# Designing a minibinder for a Deinococcus S24 family peptidase

The target is an S24 family peptidase from Deinococcus, possibly a single domain of it.

Target sequence: MDATLVGEGSSDVYPLTAALNLDTPGPAVDHELVTPGIKRPLLLRMDSEEMLGVSSASIRPGSTLHIDQADTTPEEGRVYVLTDQDGAHVRLYTTTRLGPVFRAENRTFEDIPATEATIIGRVVSVASDYDPNLN

Starting binder: QTVQEVIQRFLKVLKENSGYSDEELEKWKDQLKKVFDNLVKAVRKEAKKRGLGDLSEKEIEEIALEAFMKLVEKGMRRHEIQ

This is the structural model for those sequences.
């Protein structure tokens, strides 16, 4: 049974690339409960290794991002979905000597200057797959 | 399992893992009830569309509960970030 018509409290999940054009996001890939308190909820799949790292703040590919589209004024240390000329990204906002950037936890990805990015919204919470070794 | 048992398990996980207030837990509880009710409606509509109009209300609710349990399981793996 298709639950895509479920109303308030849950939402379809879309690929990360849907951030590039939210009017035509393409097919949903899942359906999940929305974190209460998000003003303009958007659920996207973490389709990128950009936030994969060794710290507890890493976001594994395949996780679901719970995003508040009403929260687009960046603050130090918070995680955002953003777009630029290369596509859609998930990054931490931080200030460097040369100005603010969107930084990946995966160190193989270069910083994105904040002036080159359009913020889609703040990542409020993340739903991850089970880790069979832990639970 | 009943829908009430599934909701209580989720609320217990939230209380234990994050220290949500009683008011916050009540908001989650209310949301979960609405989600289940909407799943029942969606299952009923889809069954009728597919020509499965002979399903009883009990059978419809069992299908909805299975979908609900999947949603709740994913929601229990949720954690907040900064």
């Amino acid at each position: 049974m298709d639950a895509t018509l479920v109303g308030e409290g849950s939402s379809d999940v879309y690929p990360l690339t849907a951030a590039l054009n939210l009017d035509t996001p393409g097919p949903a890939v899942d359906h999940e409960l929305v974190t209460p308190g998000i003003k303009r909820p958007l659920l996207l799949r973490m389709d990128s290794e950009e936030m994969l790292g060794v710290s507890s703040a890493s976001i594994r590919p395949g996780s679901t991002l719970h995003i508040d589209q009403a929260d687009t004024t960046p603050e130090e240390g918070r995680v955002y979905v953003l777009t630029d000329q290369d596509g859609a990204h998930v990054r931490l906002y931080t200030t460097t000597r040369l100005g603010p950037v969107f930084r990946a936890e995966n160190r193989t990805f270069e910083d994105i200057p904040a002036t080159e990015a359009t913020i889609i919204g703040r990542v409020v919470s993340v739903a991850s797959d089970y880790d069979p070794n832990l639970n | 399992q009943t829908v009430q048992e599934v909701i209580q398990r989720f609320l217990k996980v939230l209380k234990e893992n994050s220290g949500y207030s009683d008011e916050e837990l009540e908001k989650w509880k209310d949301q979960l009830k609405k989600v289940f009710d909407n799943l029942v409606k969606a299952v009923r509509k889809e069954a009728k569309k597919r020509g499965l109009g002979d399903l009883s209300e009990k059978e419809i609710e069992e299908i909805a509960l299975e979908a609900f349990m999947k949603l709740v399981e994913k929601g229990m793996r949720r954690h907040e970030i900064q």

Every structure here is a prediction, and every outcome is inferred from those predictions, never measured.

## Step 1: glycine in place of Arg77

Problem: Does binder position 77, ending helix 3, need a side chain?

Solution: Predicted affinity holds steady, so the starting design remains the current lead. Arginine touches target Ser128 and Asp129 and hydrogen-bonds to the Ser128 backbone. Glycine bonds there through its own backbone, suggesting the side chain is dispensable.

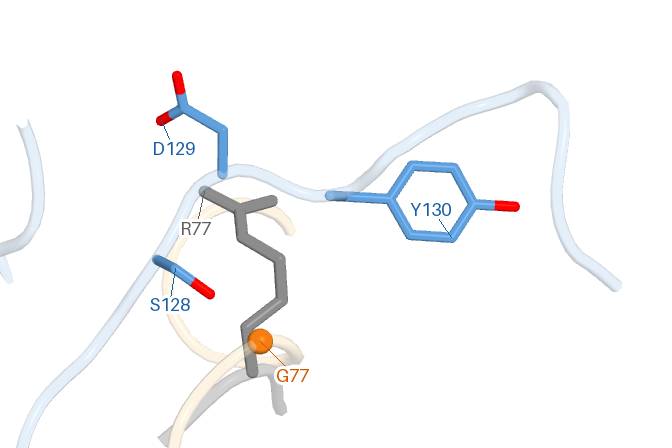
Glycine in place of Arg77 near target Ser128, Asp129 and Tyr130, with old side chains gray, new ones orange and target residues blue. Only one of the repeated predictions is pictured each time, with dashes for its possible hydrogen bonds; the discussion ignores those that don't recur across predictions.

## Step 2: isoleucine in place of Trp28, tyrosine in place of Asn38, serine in place of Leu71

Problem: How do these swaps in helices 2 and 3 fare?

Solution: The calculation strongly disfavors them and finds no reliable binding arrangement. In the current lead, Trp28 rests against target Thr35 and Pro36, Leu71 covers target His31 through Leu33, and Asn38 only grazes the surface. Shrinking the large hydrophobic residues is a plausible cause.

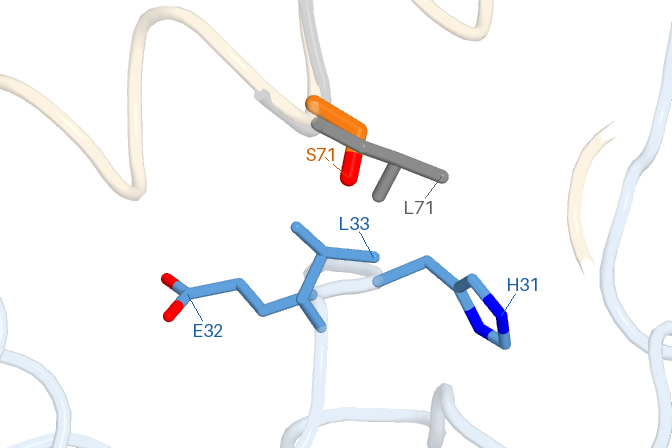
Serine in place of Leu71, overlaid on the earlier pose beside target His31, Glu32 and Leu33.

## Step 3: methionine in place of Ala42, serine in place of Ile63, aspartate in place of Glu73

Problem: What about other positions on those helices?

Solution: The calculation is indifferent, and the current lead stays. Of the old residues, only Ile63 brushes the target, at Met1; the replacements make no lasting contact.

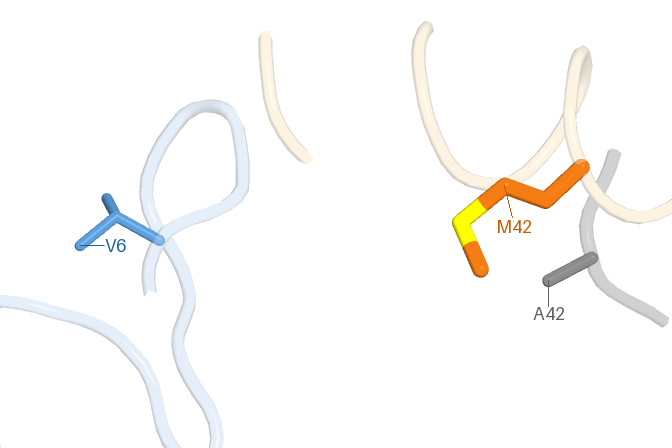
Methionine in place of Ala42 near target Val6.

## Step 4: histidine in place of Leu52

Problem: Does a more polar loop residue matter?

Solution: Expected affinity hardly moves, so leucine stays. Histidine gives up only a glancing contact with target Met1.

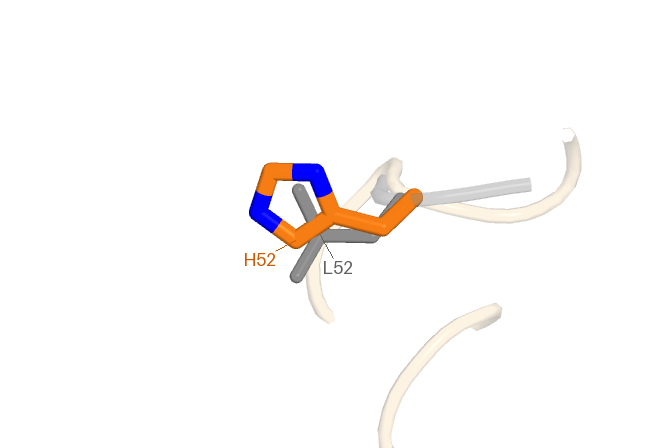
Histidine in place of Leu52, with no target residue close enough to draw.

## Step 5: glutamate in place of Asn17, lysine in place of Arg78, valine in place of Ile81

Problem: What follows from changing helix 1 and the binder's terminal strand together?

Solution: Predicted affinity rises, and this becomes the current lead. Arg78 lay against target Thr35 and Ala127; lysine keeps Ala127 and forms salt bridges with target Glu32 and Asp129. The strand shifts register: Val81 pairs with the backbone of target Val126, whereas Ile81 paired with Val124. Position 17 stays out of contact. Charge pairing and the new register may both help, but neither is isolated.

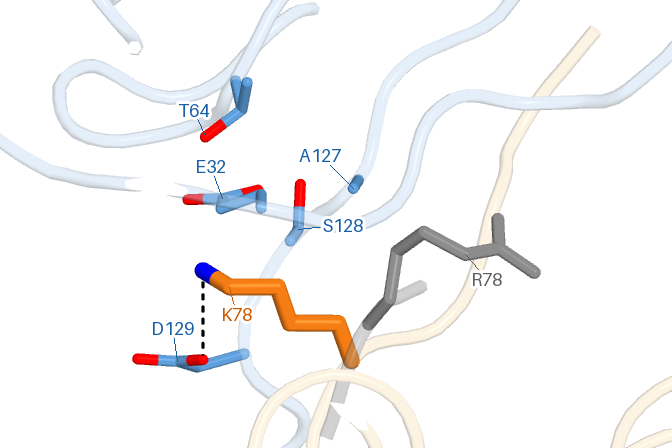
Lysine in place of Arg78 near target Glu32, Ala127 and Asp129.

## Step 6: proline in place of Lys34, aspartate in place of Leu39

Problem: How does helix 2 respond to this pair?

Solution: Predicted affinity falls sharply, and the pair is dropped. Lys34's salt bridge to target Glu8 disappears, as does Leu39's faint contact with target Leu5. Binder Lys78 also loses target Asp129. Proline lacks the amide hydrogen a helix needs, and aspartate suits hydrophobic surroundings poorly, so either could disturb the fold.

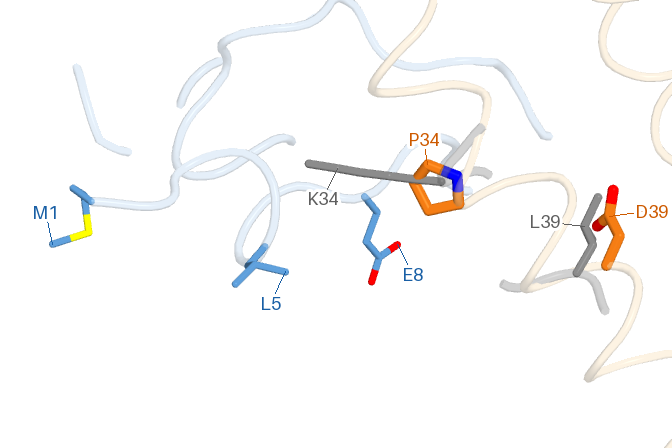
Proline in place of Lys34 and aspartate in place of Leu39, near target Met1, Leu5 and Glu8.

## Step 7: tyrosine in place of Lys34, glutamine in place of Glu57, lysine in place of His79

Problem: What do these swaps across helices and strand do?

Solution: They are expected to enhance affinity and enter the current lead. Tyr34 trades the Glu8 salt bridge for packing against target Gly7 and Glu8 and a hydrogen bond to the Gly7 backbone. Lys79 retains histidine's backbone pairing with target Ser128, though not its Tyr130 contact. Position 57 remains clear of the target, while binder Glu80 gains a hydrogen bond to target Ser125. No single swap can claim the gain.

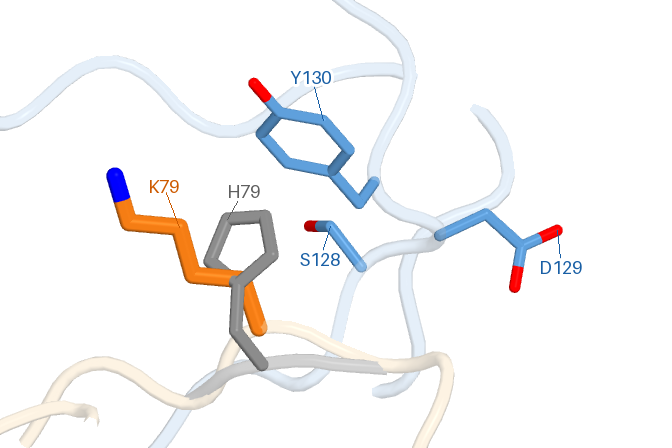
Lysine in place of His79 beside target Ser128, Asp129 and Tyr130.

## Step 8: isoleucine in place of Phe10, phenylalanine in place of Lys78, aspartate in place of Glu80

Problem: How does this mix of helix 1 and strand swaps compare?

Solution: It is heavily disfavored by the calculation. Ile10 loses phenylalanine's contact with target Leu33. Phe78 touches target His66 and Ala127 but cannot form lysine's salt bridges, and the shorter Asp80 loses hydrogen bonds to target Thr35 and Ser125. The binder shifts, and any of these losses could contribute.

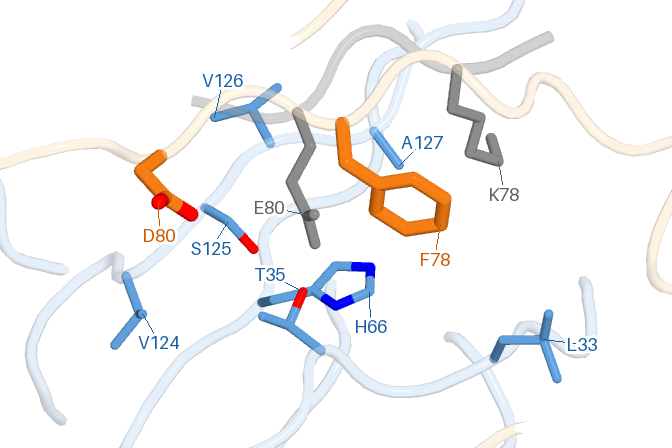
Phenylalanine in place of Lys78 and aspartate in place of Glu80, near target His66, Ser125 and Ala127.

## Step 9: glutamine in place of Leu71

Problem: What does a polar amide do here in helix 3?

Solution: Predicted affinity drops steeply, so leucine stays. Leucine spans target His31, Glu32 and Leu33; glutamine keeps only Leu33, and the binder moves. This lone swap suggests the patch needs a well-fitting hydrophobic side chain.

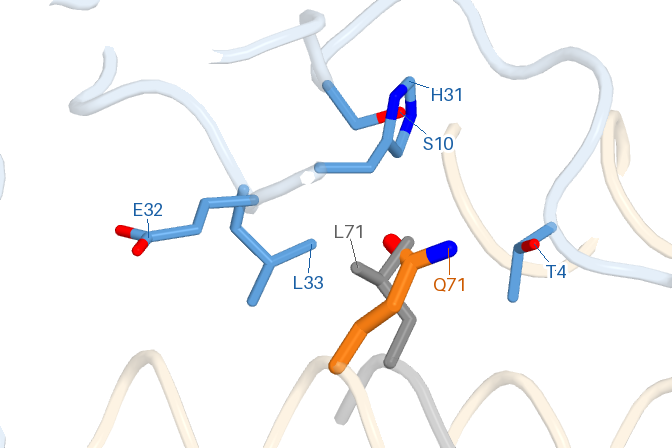
Glutamine in place of Leu71 near target His31, Glu32 and Leu33.

## Step 10: glutamine in place of Leu71, arginine in place of Lys78

Problem: Does adding arginine change the answer?

Solution: Again, a large reduction in affinity is expected. Gln71 contacts only target Leu33, and Arg78 touches target Ala127 without lysine's salt bridges in the shifted complex. Glutamine alone is already costly, so arginine's share is unclear.

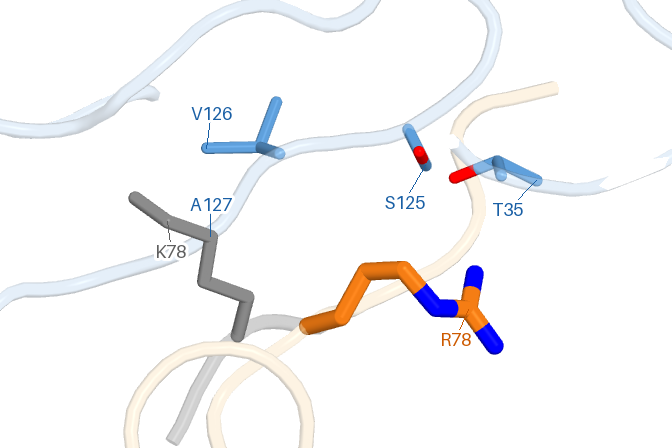
Arginine in place of Lys78 near target Thr35, Val126 and Ala127.

## Step 11: tyrosine in place of Phe10, lysine in place of Arg77

Problem: What comes of these chemically conservative swaps?

Solution: The calculation disfavors them, leaving the current lead unchanged. Tyr10 still meets target Leu33, but the binder repositions, and residue 77 pairs with the backbone of target Ser128 instead of Tyr130. Binder Asn38 and Lys74 lose hydrogen bonds to the target backbone. Tyrosine's added hydroxyl may fit poorly, though it is not tested alone.

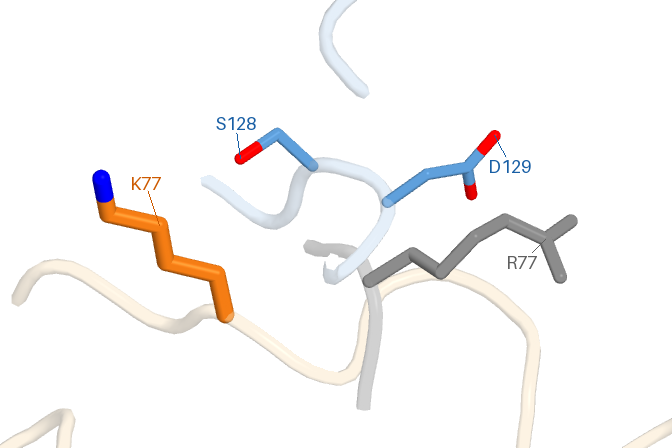
Lysine in place of Arg77 near target Ser128 and Asp129.

## Step 12: lysine in place of Arg77, tyrosine in place of Glu80

Problem: How does Lys77 fare with a different partner?

Solution: This pair is favored by the calculation and becomes the current lead. Lys77 preserves arginine's backbone bond to target Tyr130. Tyr80 exchanges glutamate's hydrogen bonds to target Thr35 and Ser125 for packing on target Ala127. An aromatic ring plausibly suits that small nonpolar side chain, although the swaps' effects are not separated.

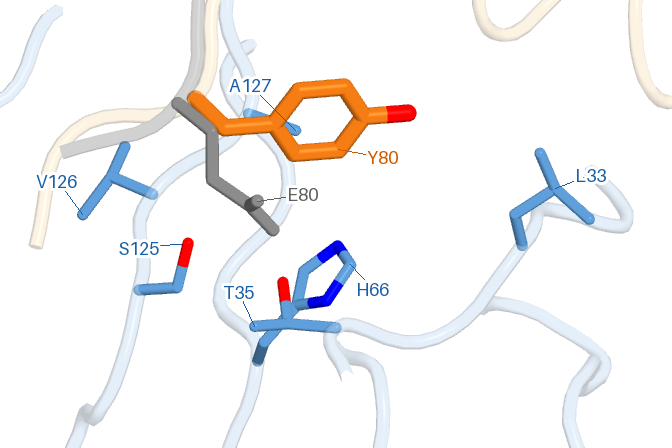
Tyrosine in place of Glu80 near target Thr35, Ser125 and Ala127.

## Step 13: aspartate in place of Glu46, isoleucine in place of Leu71, glutamate in place of Val72

Problem: What happens with leucine's isomer and these acidic swaps?

Solution: Predicted affinity falls, and the swaps are discarded. Ile71 keeps target Leu33 but loses His31 and Glu32, hinting that shape matters alongside hydrophobicity. Glu72 also loses valine's light touch on Leu33, while position 46 makes no stable contact either way.

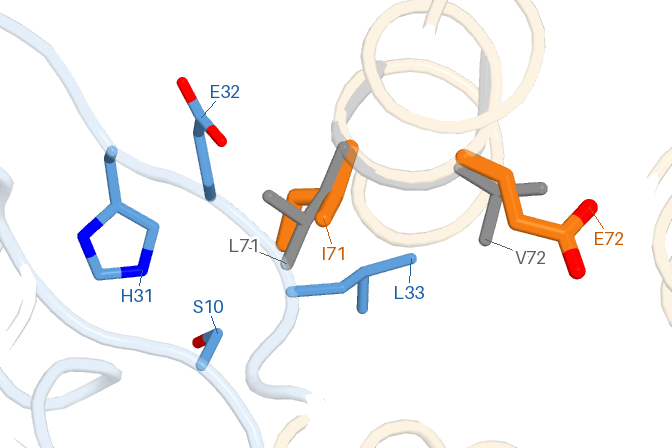
Isoleucine in place of Leu71 and glutamate in place of Val72, near target His31, Glu32 and Leu33.

## Step 14: glutamate in place of Gln31, lysine in place of Gln82

Problem: What does charging these glutamine positions do?

Solution: It is expected to reduce affinity, so both glutamines stay. Residue 31 still touches target Pro36, but its hydrogen bond moves from the backbone of target Val34 to Gly9. Unlike glutamine, charged glutamate cannot donate a side-chain hydrogen bond, which may matter. The terminal residue merely skims target Val124 and Ser125 in both designs.

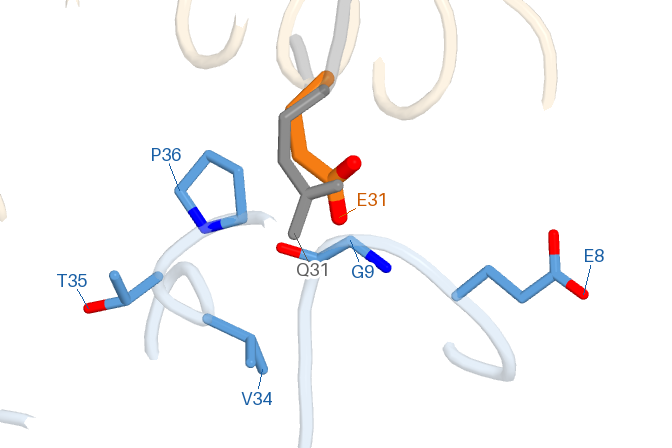
Glutamate in place of Gln31 near target Gly9, Val34 and Pro36.

## Step 15: lysine in place of Tyr34, arginine in place of Lys77, histidine in place of Lys79

Problem: What if these starting residues return?

Solution: The calculation sees little difference, and the current lead stands. Residue 34 loses target Glu8, and residue 77 loses its backbone bond to target Tyr130. His79 keeps the Ser128 pairing and adds packing on Tyr130. Either these changes offset one another or each matters little.

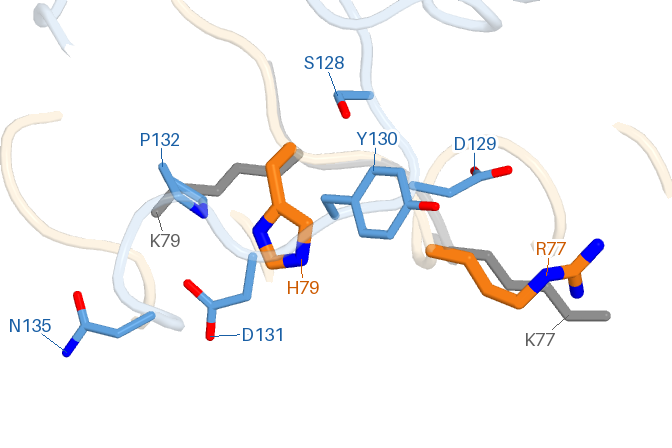
Histidine in place of Lys79 and arginine in place of Lys77, near target Ser128, Asp129 and Tyr130.

## Step 16: phenylalanine in place of Gln31, phenylalanine in place of Gly75

Problem: What do aromatic rings bring to helices 2 and 3?

Solution: Predicted affinity plunges, and the binder's placement becomes uncertain. Phenylalanine cannot reproduce Gln31's hydrogen bond to target Val34. Gly75 makes no regular contact, but a ring there may crowd the interface. Either swap could be responsible.

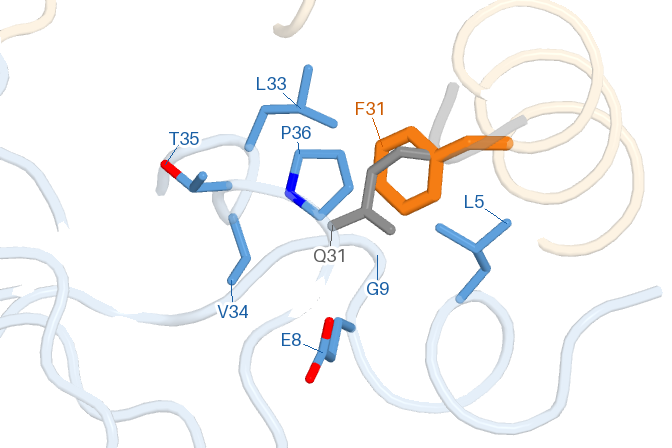
Phenylalanine in place of Gln31 near target Gly9, Val34 and Pro36.

## Step 17: glutamate in place of Lys79

Problem: Does reversing this strand residue's charge matter?

Solution: Expected affinity is essentially unchanged, so lysine stays. Glutamate keeps the backbone bond to target Ser128 and leans on Tyr130. Histidine, lysine and glutamate all support this pairing, suggesting the backbone matters most.

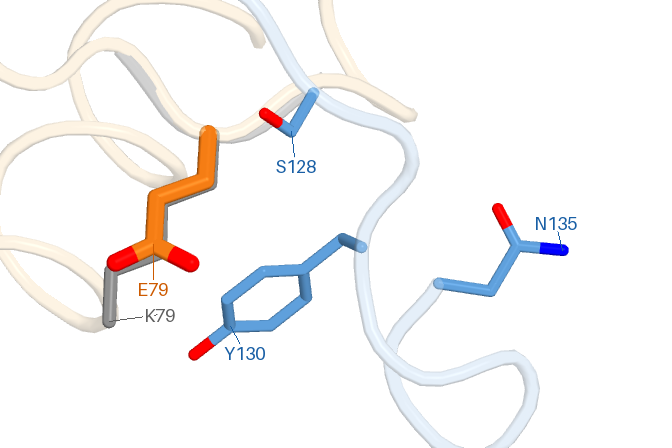
Glutamate in place of Lys79 near target Ser128, Tyr130 and Asn135.

## Step 18: threonine in place of Ala42, glutamate in place of Gly75

Problem: How do larger, polar residues fare at these helical positions?

Solution: The calculation disfavors them by a wide margin. Thr42 just reaches target Leu5. Unlike glycine, Glu75 presses against target Glu32 and Leu33, bringing negative charges together. Repulsion or crowding probably outweighs its new hydrogen bond to the Leu33 backbone, though threonine's part is not separated.

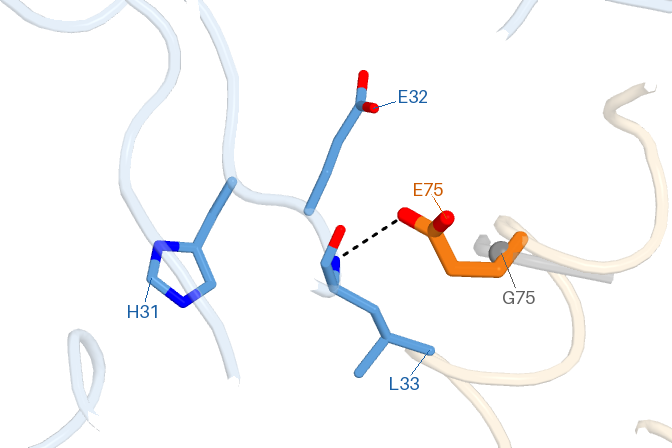
Glutamate in place of Gly75 beside target His31, Glu32 and Leu33.

## Step 19: isoleucine in place of Glu17

Problem: What does a hydrophobic residue do here in helix 1?

Solution: Predicted affinity rises, making this the current lead. Glu17 by now lies against target Tyr130, and isoleucine keeps that contact. A nonpolar side chain probably suits the aromatic ring better and costs less to shield from water.

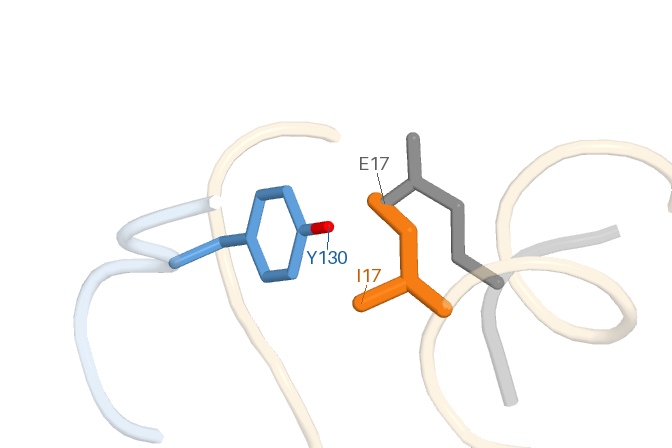
Isoleucine in place of Glu17 beside target Tyr130.

## What this target wants from a binder

The best design overall carries Ile17, Tyr34, Gln57, Lys77, Lys78, Lys79, Tyr80 and Val81. The calculation favors it strongly over the start and models its interface with confidence.

Final binder: QTVQEVIQRFLKVLKEISGYSDEELEKWKDQLKYVFDNLVKAVRKEAKKRGLGDLSQKEIEEIALEAFMKLVEKGMKKKYVQ

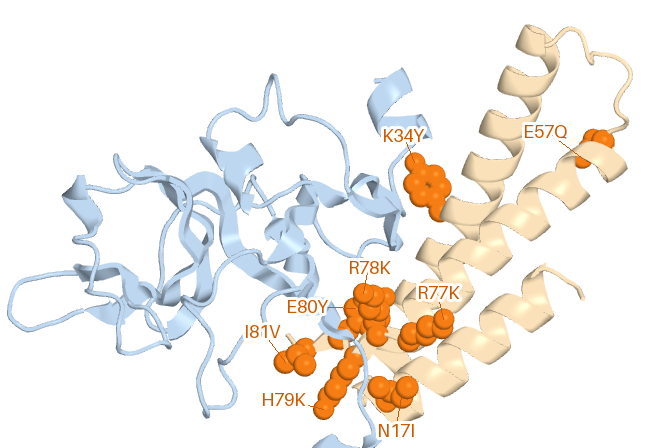
The final complex, with the target pale blue, the binder pale orange and side chains that differ from the start as orange spheres.

The predictions favor a hydrophobic cluster around target Leu33, formed by binder Phe10, Trp28, Leu32, Val35 and especially Leu71. Nearby, binder Gln31 supplies a neutral hydrogen-bonding group for the backbone of target Val34. Positive side chains meet the target's acids: binder Lys74 pairs with Asp30, and Lys78 with Glu32 and Asp129.

Binder residues 77, 79 and 81 bond backbone to backbone with target Tyr130, Ser128 and Val126, leaving some side-chain freedom at 77 and 79. Nonpolar packing is favored from binder Ile17 onto target Tyr130 and, less certainly, from binder Tyr80 onto target Ala127.

The predictions argue most directly against a polar residue at binder position 71. Combined swaps also caution against proline within helix 2, shrinking Trp28, replacing Gln31 or Lys78, and adding bulk or negative charge at Gly75.